Designing a nanobody against a Treponema Hpt domain

An arginine stands out on one helix of the Hpt domain-containing protein from Treponema sp., offering a binder both a charged tip and a long stem to lean on. A glutamine sits beside it, and leucines and a methionine lie on neighbouring helices. Here we follow a series of nanobody mutants against this surface. All structures and outcomes are computed predictions, and none comes from an assay.

Target sequence: MSYYKKAEWIRPSFNSKFTGNENMETFNRTLALEMVGDEAELLQELERSFVYDKIFDIKTLENLEATDKLEAAAYVHSFKGAARQIAAEKAAFSGQKLEDVLRGKAQGDLKELNSEFSSMLSEAIEIIRKDIE

Starting nanobody: EVQLVESGGRLVRTGGSLRLSCAASGRTLNDFGVGWFRQAPGKEREVVAAIVEGFGLIWHADFVKGRFTISRDNAKNTVYLQMNSLKPEDTAVYYCAAWMLDLARTKPLAYWGQGTQVTVSS

Computed backbone of the complex, before any changes:
């Protein structure tokens, strides 16, 4: 028996008609706020951490890929996780695709995927920084 | 599937202490934001405290500042709420919740426990 109960504090007020990465947002602030129970101070703490504390370094990732792909996957997983928690949807999706390749669950060009993930994270950071300021 | 089971709620006197537990099963909570929410009769549910693992962030609402502490034990897949200096205003049903963005469905995924009653008497 499942103790699962779906709470409606995370509302479908965002447009759920959109699927896939084609309609994903760089930073879905409305969803991010809903995910933290409409607590603006908590969202602000996440925003600050995403912009100032969690620093992605593509050269670090490339070194890990050359020496230990599972460690590279763990590195990506950490940043993908943060993107999921702040509703940086494009970065989260790009990170998932990259992680799947690193774990051998999919095929893809690591150079292209690394660049895409880095770019999506940087774009999210720029938008989120403006929301803080 | 994730199942969340709260325990530890009971009657305590003003000024007392209580520890709530939320045991998770089905999958680990490593990828989830986790938190404690409460709802008093006639009021809307509100966030008490949260741990957002992707950020390493631990957050507490102002109304529990210095009195409540959220924590987790990854080995036991369990989230705790240590409640000190309890007041009658803390009387509520306390819920454990876990959430994340579900990329396959482009919507949030949330799991809730059934709640545990905390009653603080004068």

Residues are numbered sequentially along each chain, not by an antibody scheme. Every mutation is in the nanobody, and each mutant is made from the running best and compared with it, beginning with the starting design.

The first mutant changes L to V at position 57, in CDR2, where leucine rests on the target's E45 and L46. It ranks about the same and is set aside. Valine reaches both residues too, so the extra carbon seems dispensable.

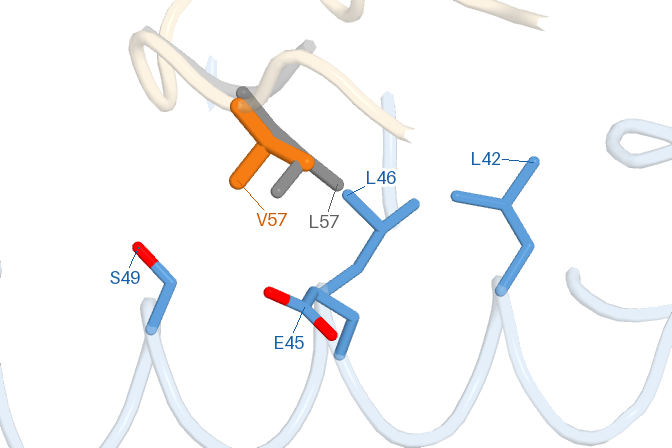
L to V at position 57, with the old side chain gray, the new one orange and target residues L42, E45, L46 and S49 blue. Dashes in these pictures mark polar contacts in a single prediction; the discussion ignores those that don't recur across predictions.

Next come L to R at position 57, W to L at position 59 and L to V at position 101. The binder's L57 touches target E45 and L46, its W59 covers target E39, L42 and E45, and its L101, in CDR3, holds target R84. The ranking hardly moves, so the starting design stays. In a shifted pose, the new arginine forms a salt bridge with target D53 and valine adds target M35 and A87, but leucine at 59 keeps only E45. Gains and losses may cancel.

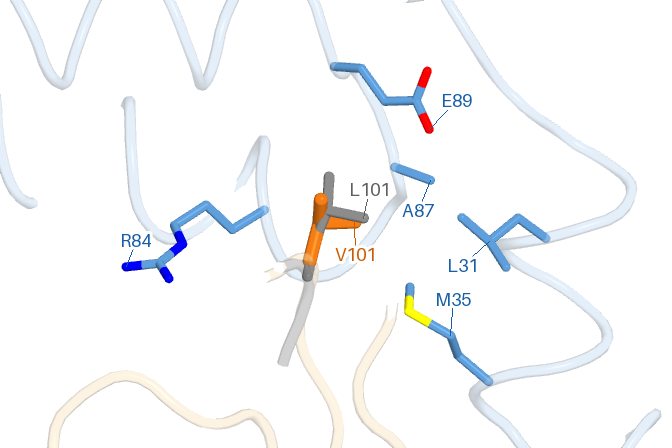
L to V at position 101, with target M35, R84 and A87.

Another mutant pairs A to H at position 50, in CDR2, with L to F at position 103, in CDR3. The alanine grazes target L42, while the leucine lies against target R84, A92 and Q96. This pair ranks worse. Histidine reaches target V36 and L42, and phenylalanine sits on target A92 and F93, away from R84. The pose shifts, perhaps to accommodate the larger rings, though neither can be blamed alone.

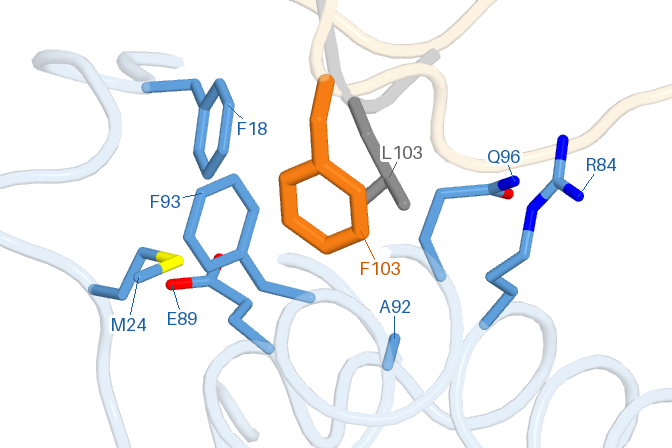
L to F at position 103, with target R84, A92, F93 and Q96.

F to L at position 55, L to I at position 103 and K to R at position 107 arrive together. The CDR2 phenylalanine contacts target L46, S49, F50, A82, Q85 and I86. In CDR3, the leucine meets target R84, A92 and Q96, and the lysine target F14. The mutant ranks better and becomes the running best.

Leucine at 55 gives up Q85 and I86 but adds a backbone hydrogen bond to S49. Isoleucine trades Q96 for target F93, and arginine only brushes target L31. The binder's M100 now leans on R84, and its L101 bonds to that residue backbone to backbone. A better seating of both loops may explain the gain, which belongs to the set as a whole.

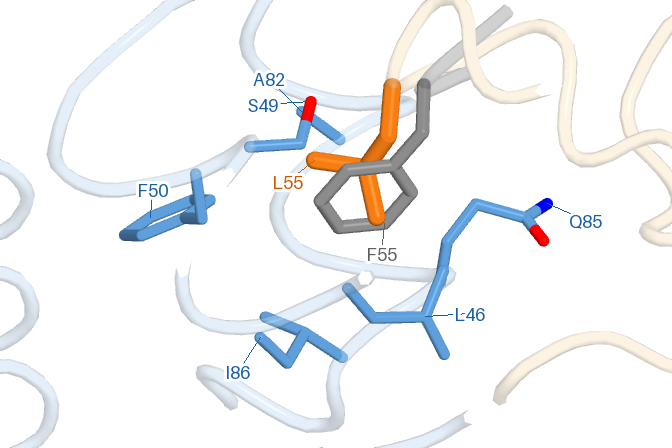
F to L at position 55, with target L46, S49, F50 and A82.

A to G at position 110 removes a CDR3 methyl group that touches target W9. The result is level with the running best and is not kept. Glycine merely skims target E8, suggesting that the W9 contact is worth little.

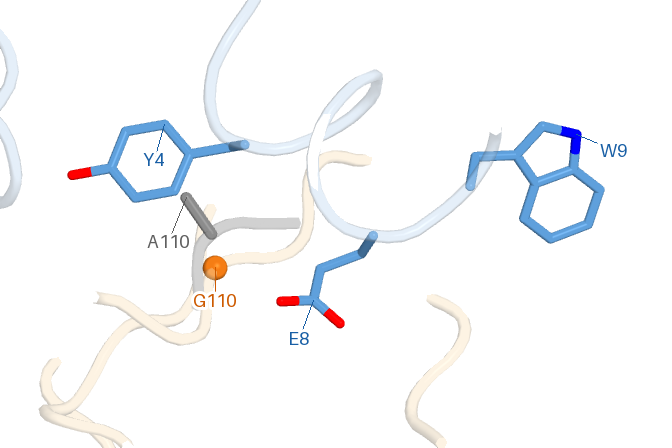
A to G at position 110, with target Y4, E8 and W9.

M to D at position 100 puts an acid where methionine lies along target R84. The rank is essentially unchanged, and methionine stays. Aspartate makes a salt bridge with R84 and a hydrogen bond to target Q85, but the pose moves and the binder's L101 loses its backbone pairing with R84. The new bonds may only repay that loss and the cost of pulling water off the charges.

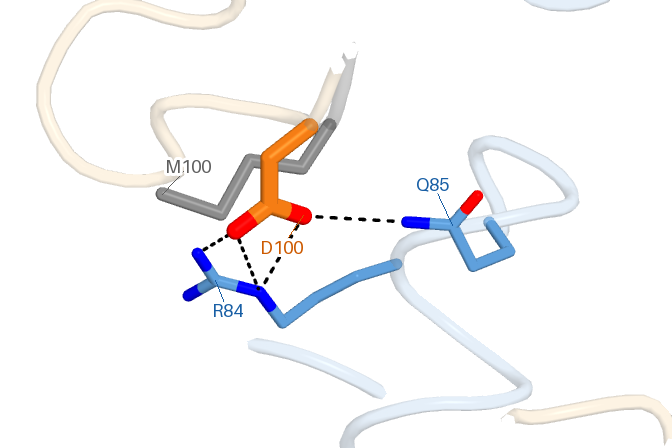
M to D at position 100, with target R84 and Q85.

The next mutant combines I to L at position 103, where isoleucine touches target R84, A92 and F93, with L to V at position 109, which has no lasting target contact. It ranks about the same, and neither mutation is retained. Leucine swaps F93 for target Q96, and valine finds no steady partner. Position 103 seems to accept either isomer.

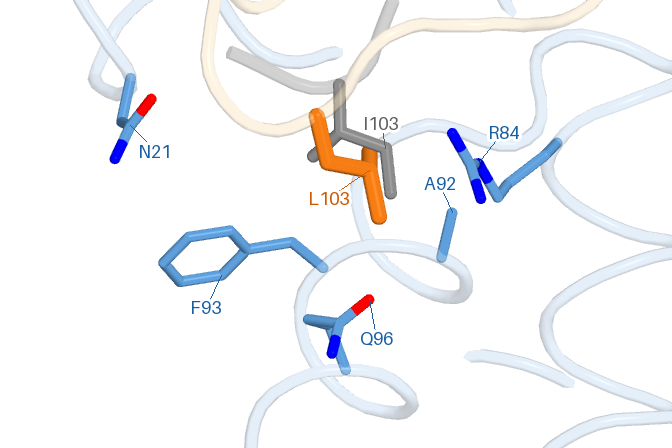
I to L at position 103, with target R84, A92, F93 and Q96.

V to W at position 52 enlarges a CDR2 residue nestled against target L46 and Q85. This mutant ranks far lower. Tryptophan adds target V36 and L42 and a hydrogen bond to Q85, yet the binder's L55 loses target S49 and F50, including its backbone bond. The big ring probably pries that part of the loop away, at a cost its own contacts cannot cover.

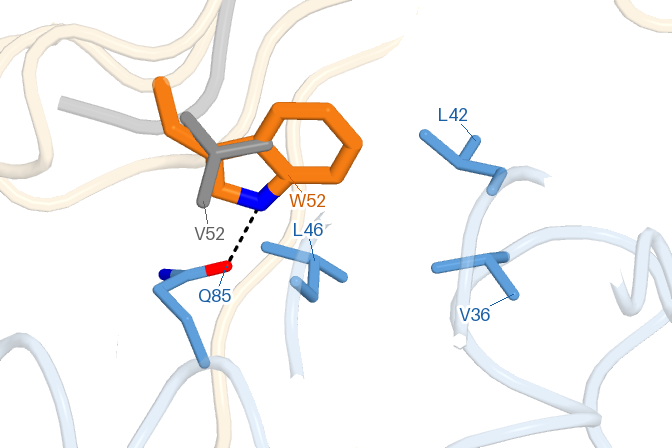
V to W at position 52, with target V36, L42, L46 and Q85.

Then come A to Y at position 50, L to S at position 55 and A to R at position 104. The first alanine just reaches target L42, the leucine covers target L46, S49, F50 and A82, and the second alanine has no stable partner. The combination is predicted to impair binding severely. No reliable pose emerges, so new contacts cannot be read. Lost hydrophobic packing at 55 and crowding at 50 are both plausible causes.

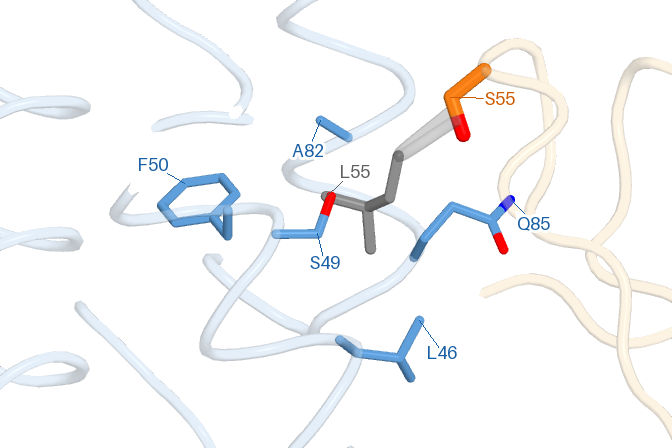
L to S at position 55, laid onto the earlier design's pose, with target L46, S49, F50 and A82.

T to N at position 106 alters a CDR3 residue that currently rests on target E89. The ranking holds steady, and threonine remains. Asparagine keeps the contact despite a shift in pose, so either small polar side chain appears to serve.

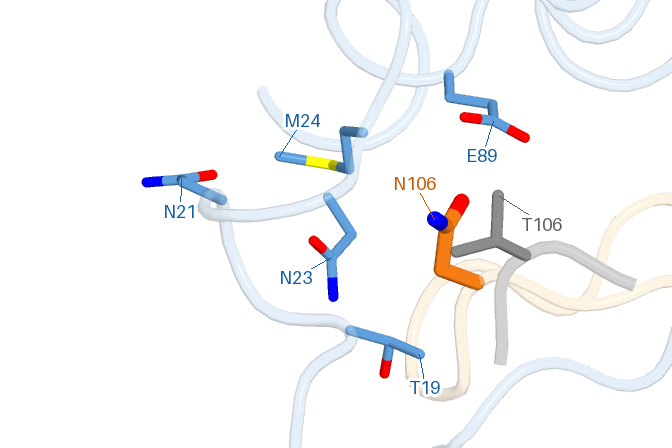
T to N at position 106, with target N21, M24 and E89.

G to Q at position 33, in CDR1, is paired with Y to K at position 111, in CDR3. Glycine lightly touches target Q85, and tyrosine has no persistent contact. The mutant ranks lower. Glutamine bonds to the backbone of Q85, but the pose changes, and backbone bonds from binder D31 to Q85 and from binder L101 to target R84 are lost. That may be a poor trade, although losing the tyrosine could also matter.

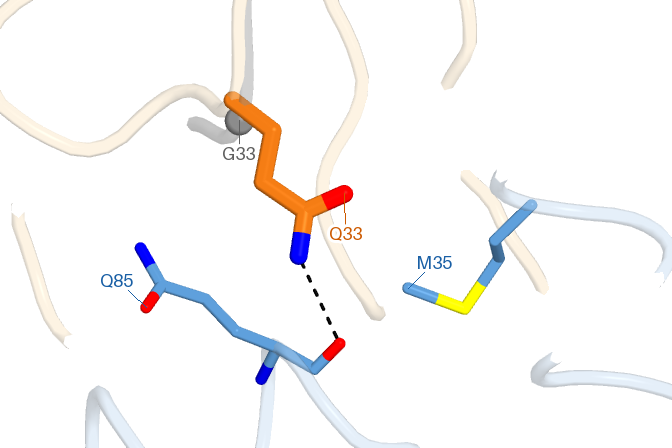
G to Q at position 33, with target M35 and Q85.

L to F at position 55 comes with P to I at position 108. The leucine occupies the patch around target S49 and F50, and the CDR3 proline sits on target L31 and M35. Together they are predicted to impair binding. Phenylalanine regains target Q85 and I86, and isoleucine adds target E34. However, the shifted pose lacks the bond to S49 and the same D31 and L101 bonds lost in the previous mutant. Backbone bonds may again outweigh extra packing.

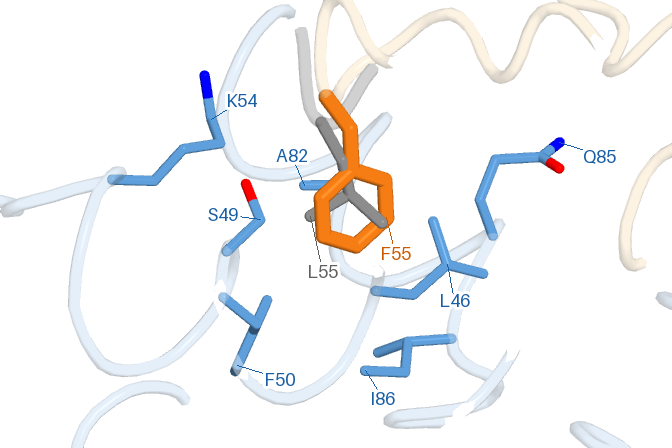
L to F at position 55, with target L46, S49, F50, Q85 and I86.

G to A at position 54 adds a methyl group where CDR2 passes lightly over the target's K54, S78, G81, A82 and Q85. It ranks higher and becomes the running best. Alanine settles on G81 and makes a backbone hydrogen bond to target K54. As the pose adjusts, binder W99 gains hydrogen bonds to Q85 and binder I103 reaches target K80. A glycine in a helix leaves a shallow hollow, which the methyl probably fills.

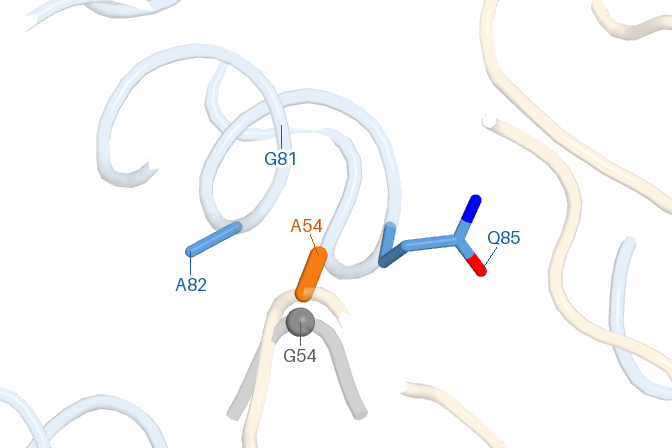
G to A at position 54, with target G81, A82 and Q85.

L to E at position 101 replaces a leucine that touches target R84 and E89 and bonds to R84 through its backbone. The mutant ranks about level, so leucine stays. Glutamate keeps a backbone bond to R84 and adds target M35, but the backbone-to-backbone pairing goes. Any attraction to the arginine may also be offset by repulsion from E89.

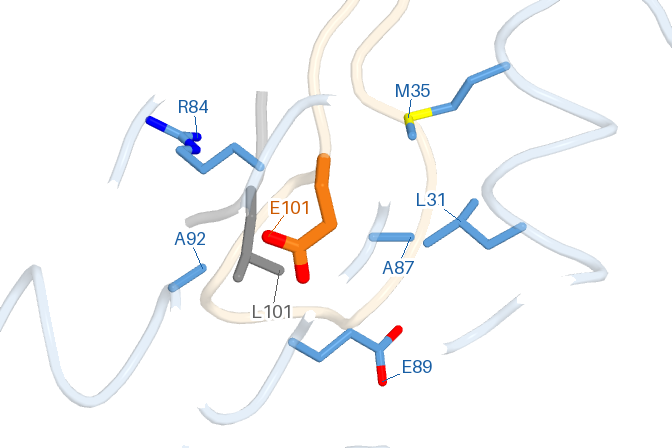
L to E at position 101, with target M35, R84 and E89.

F to T at position 32 changes a CDR1 residue in only glancing contact with target Q85. It ranks worse. Threonine touches Q85 just as faintly, so the contacts do not explain the result. The ring may support the nanobody's own loops.

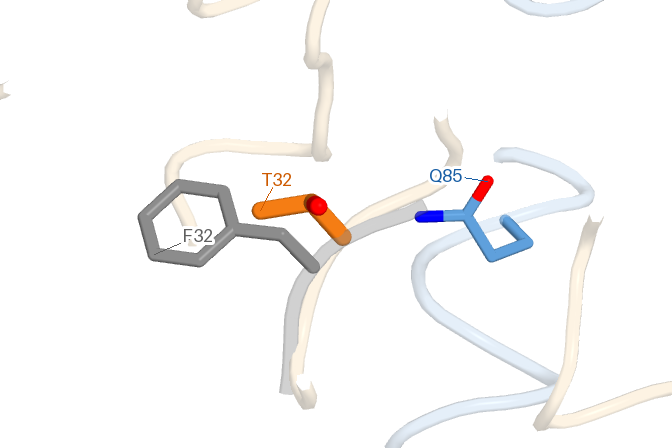
F to T at position 32, with target Q85.

P to F at position 108 is combined with A to D at position 110. Proline lies on target L31 and M35, while the alanine by now has no steady contact. The pair is predicted to improve binding and is carried forward as the running best. In a shifted pose, phenylalanine spans target L31, E34 and M35, and aspartate has no regular partner. A broad ring on this largely hydrophobic helix face is a likely reason, though neither mutation is tested alone.

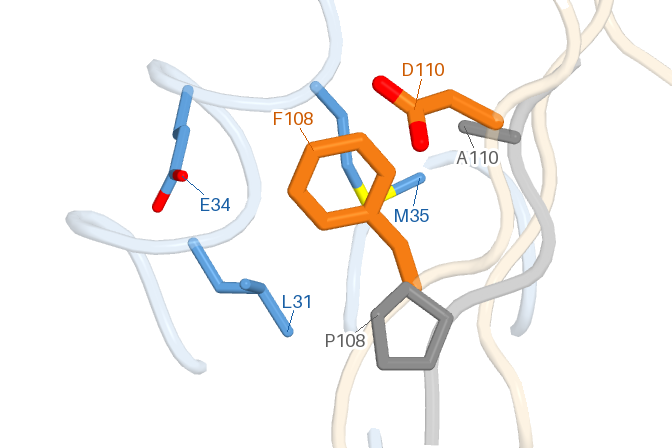
P to F at position 108 and A to D at position 110, with the old binder laid onto the new pose beside target L31, E34 and M35.

G to A at position 33 revisits the glycine that skims target Q85. There is no real change in rank, and glycine is kept. Alanine's contact is equally slight, while binder W99 exchanges a hydrogen bond to Q85 for one to the backbone of target M35, apparently an even swap.

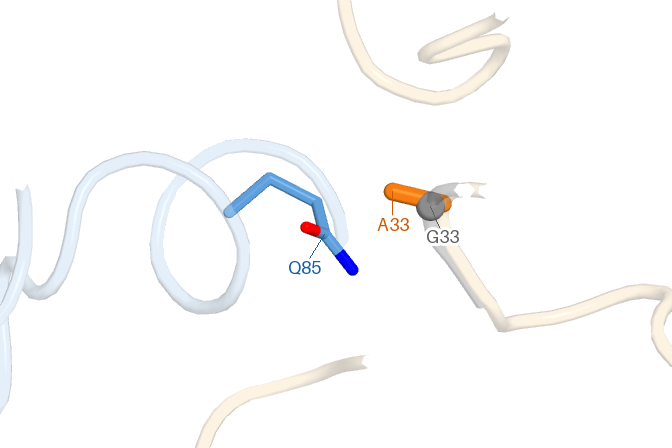
G to A at position 33, with the old binder laid onto the new pose beside target Q85.

F to S at position 32 puts a small polar group in place of the ring that brushes target Q85. The mutant ranks far worse. Serine still brushes Q85, but the pose shifts: binder M100 leaves target R84, binder L101 loses its backbone pairing there, and binder F108 loses target E34. A new salt bridge from binder D110 to target R11 does not make up for it. Like the threonine result, this suggests that the ring braces the binding loops.

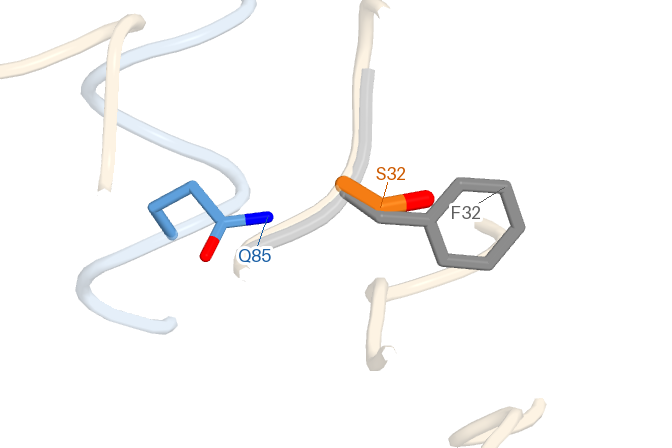
F to S at position 32, with the old binder laid onto the new pose beside target Q85.

The best design overall carries A54, L55, I103, R107, F108 and D110. It ranks far better than the start, and its interface is predicted with confidence.

Final nanobody: EVQLVESGGRLVRTGGSLRLSCAASGRTLNDFGVGWFRQAPGKEREVVAAIVEALGLIWHADFVKGRFTISRDNAKNTVYLQMNSLKPEDTAVYYCAAWMLDIARTRFLDYWGQGTQVTVSS

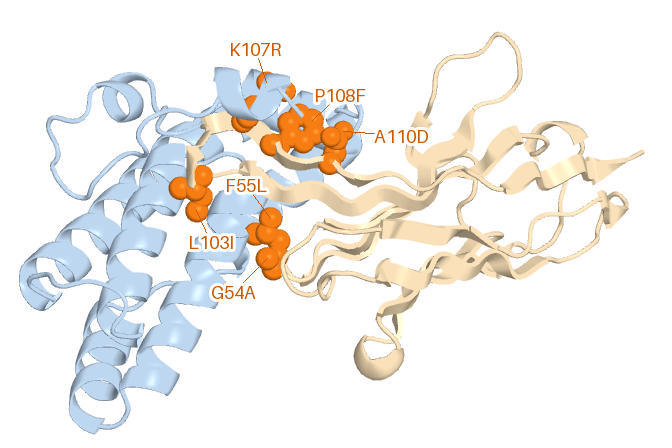
The final complex, with the target pale blue, the binder pale orange and the side chains that differ from the start as orange spheres.

Against this target, the predictions favor compact hydrophobic side chains in CDR2: valine at 52 against target L46 and Q85, alanine at 54 over target G81, and leucine at 55 beside target S49 and F50. In CDR3, they favor tryptophan at 99 bonded to target Q85, a backbone at 101 bonded to target R84, and isoleucine or leucine at 103. Phenylalanine at 108 appears to suit target L31, E34 and M35, although its support, like that for leucine at 55, comes from combined mutations.

The predictions also favor keeping phenylalanine at 32, however little of the target it touches. They argue against tryptophan at 52 and, less directly, against large residues at 50, and they show no net reward in the mutants that add salt bridges. Extra contacts are best avoided when they pull the nanobody's backbone away from target S49, R84 and Q85.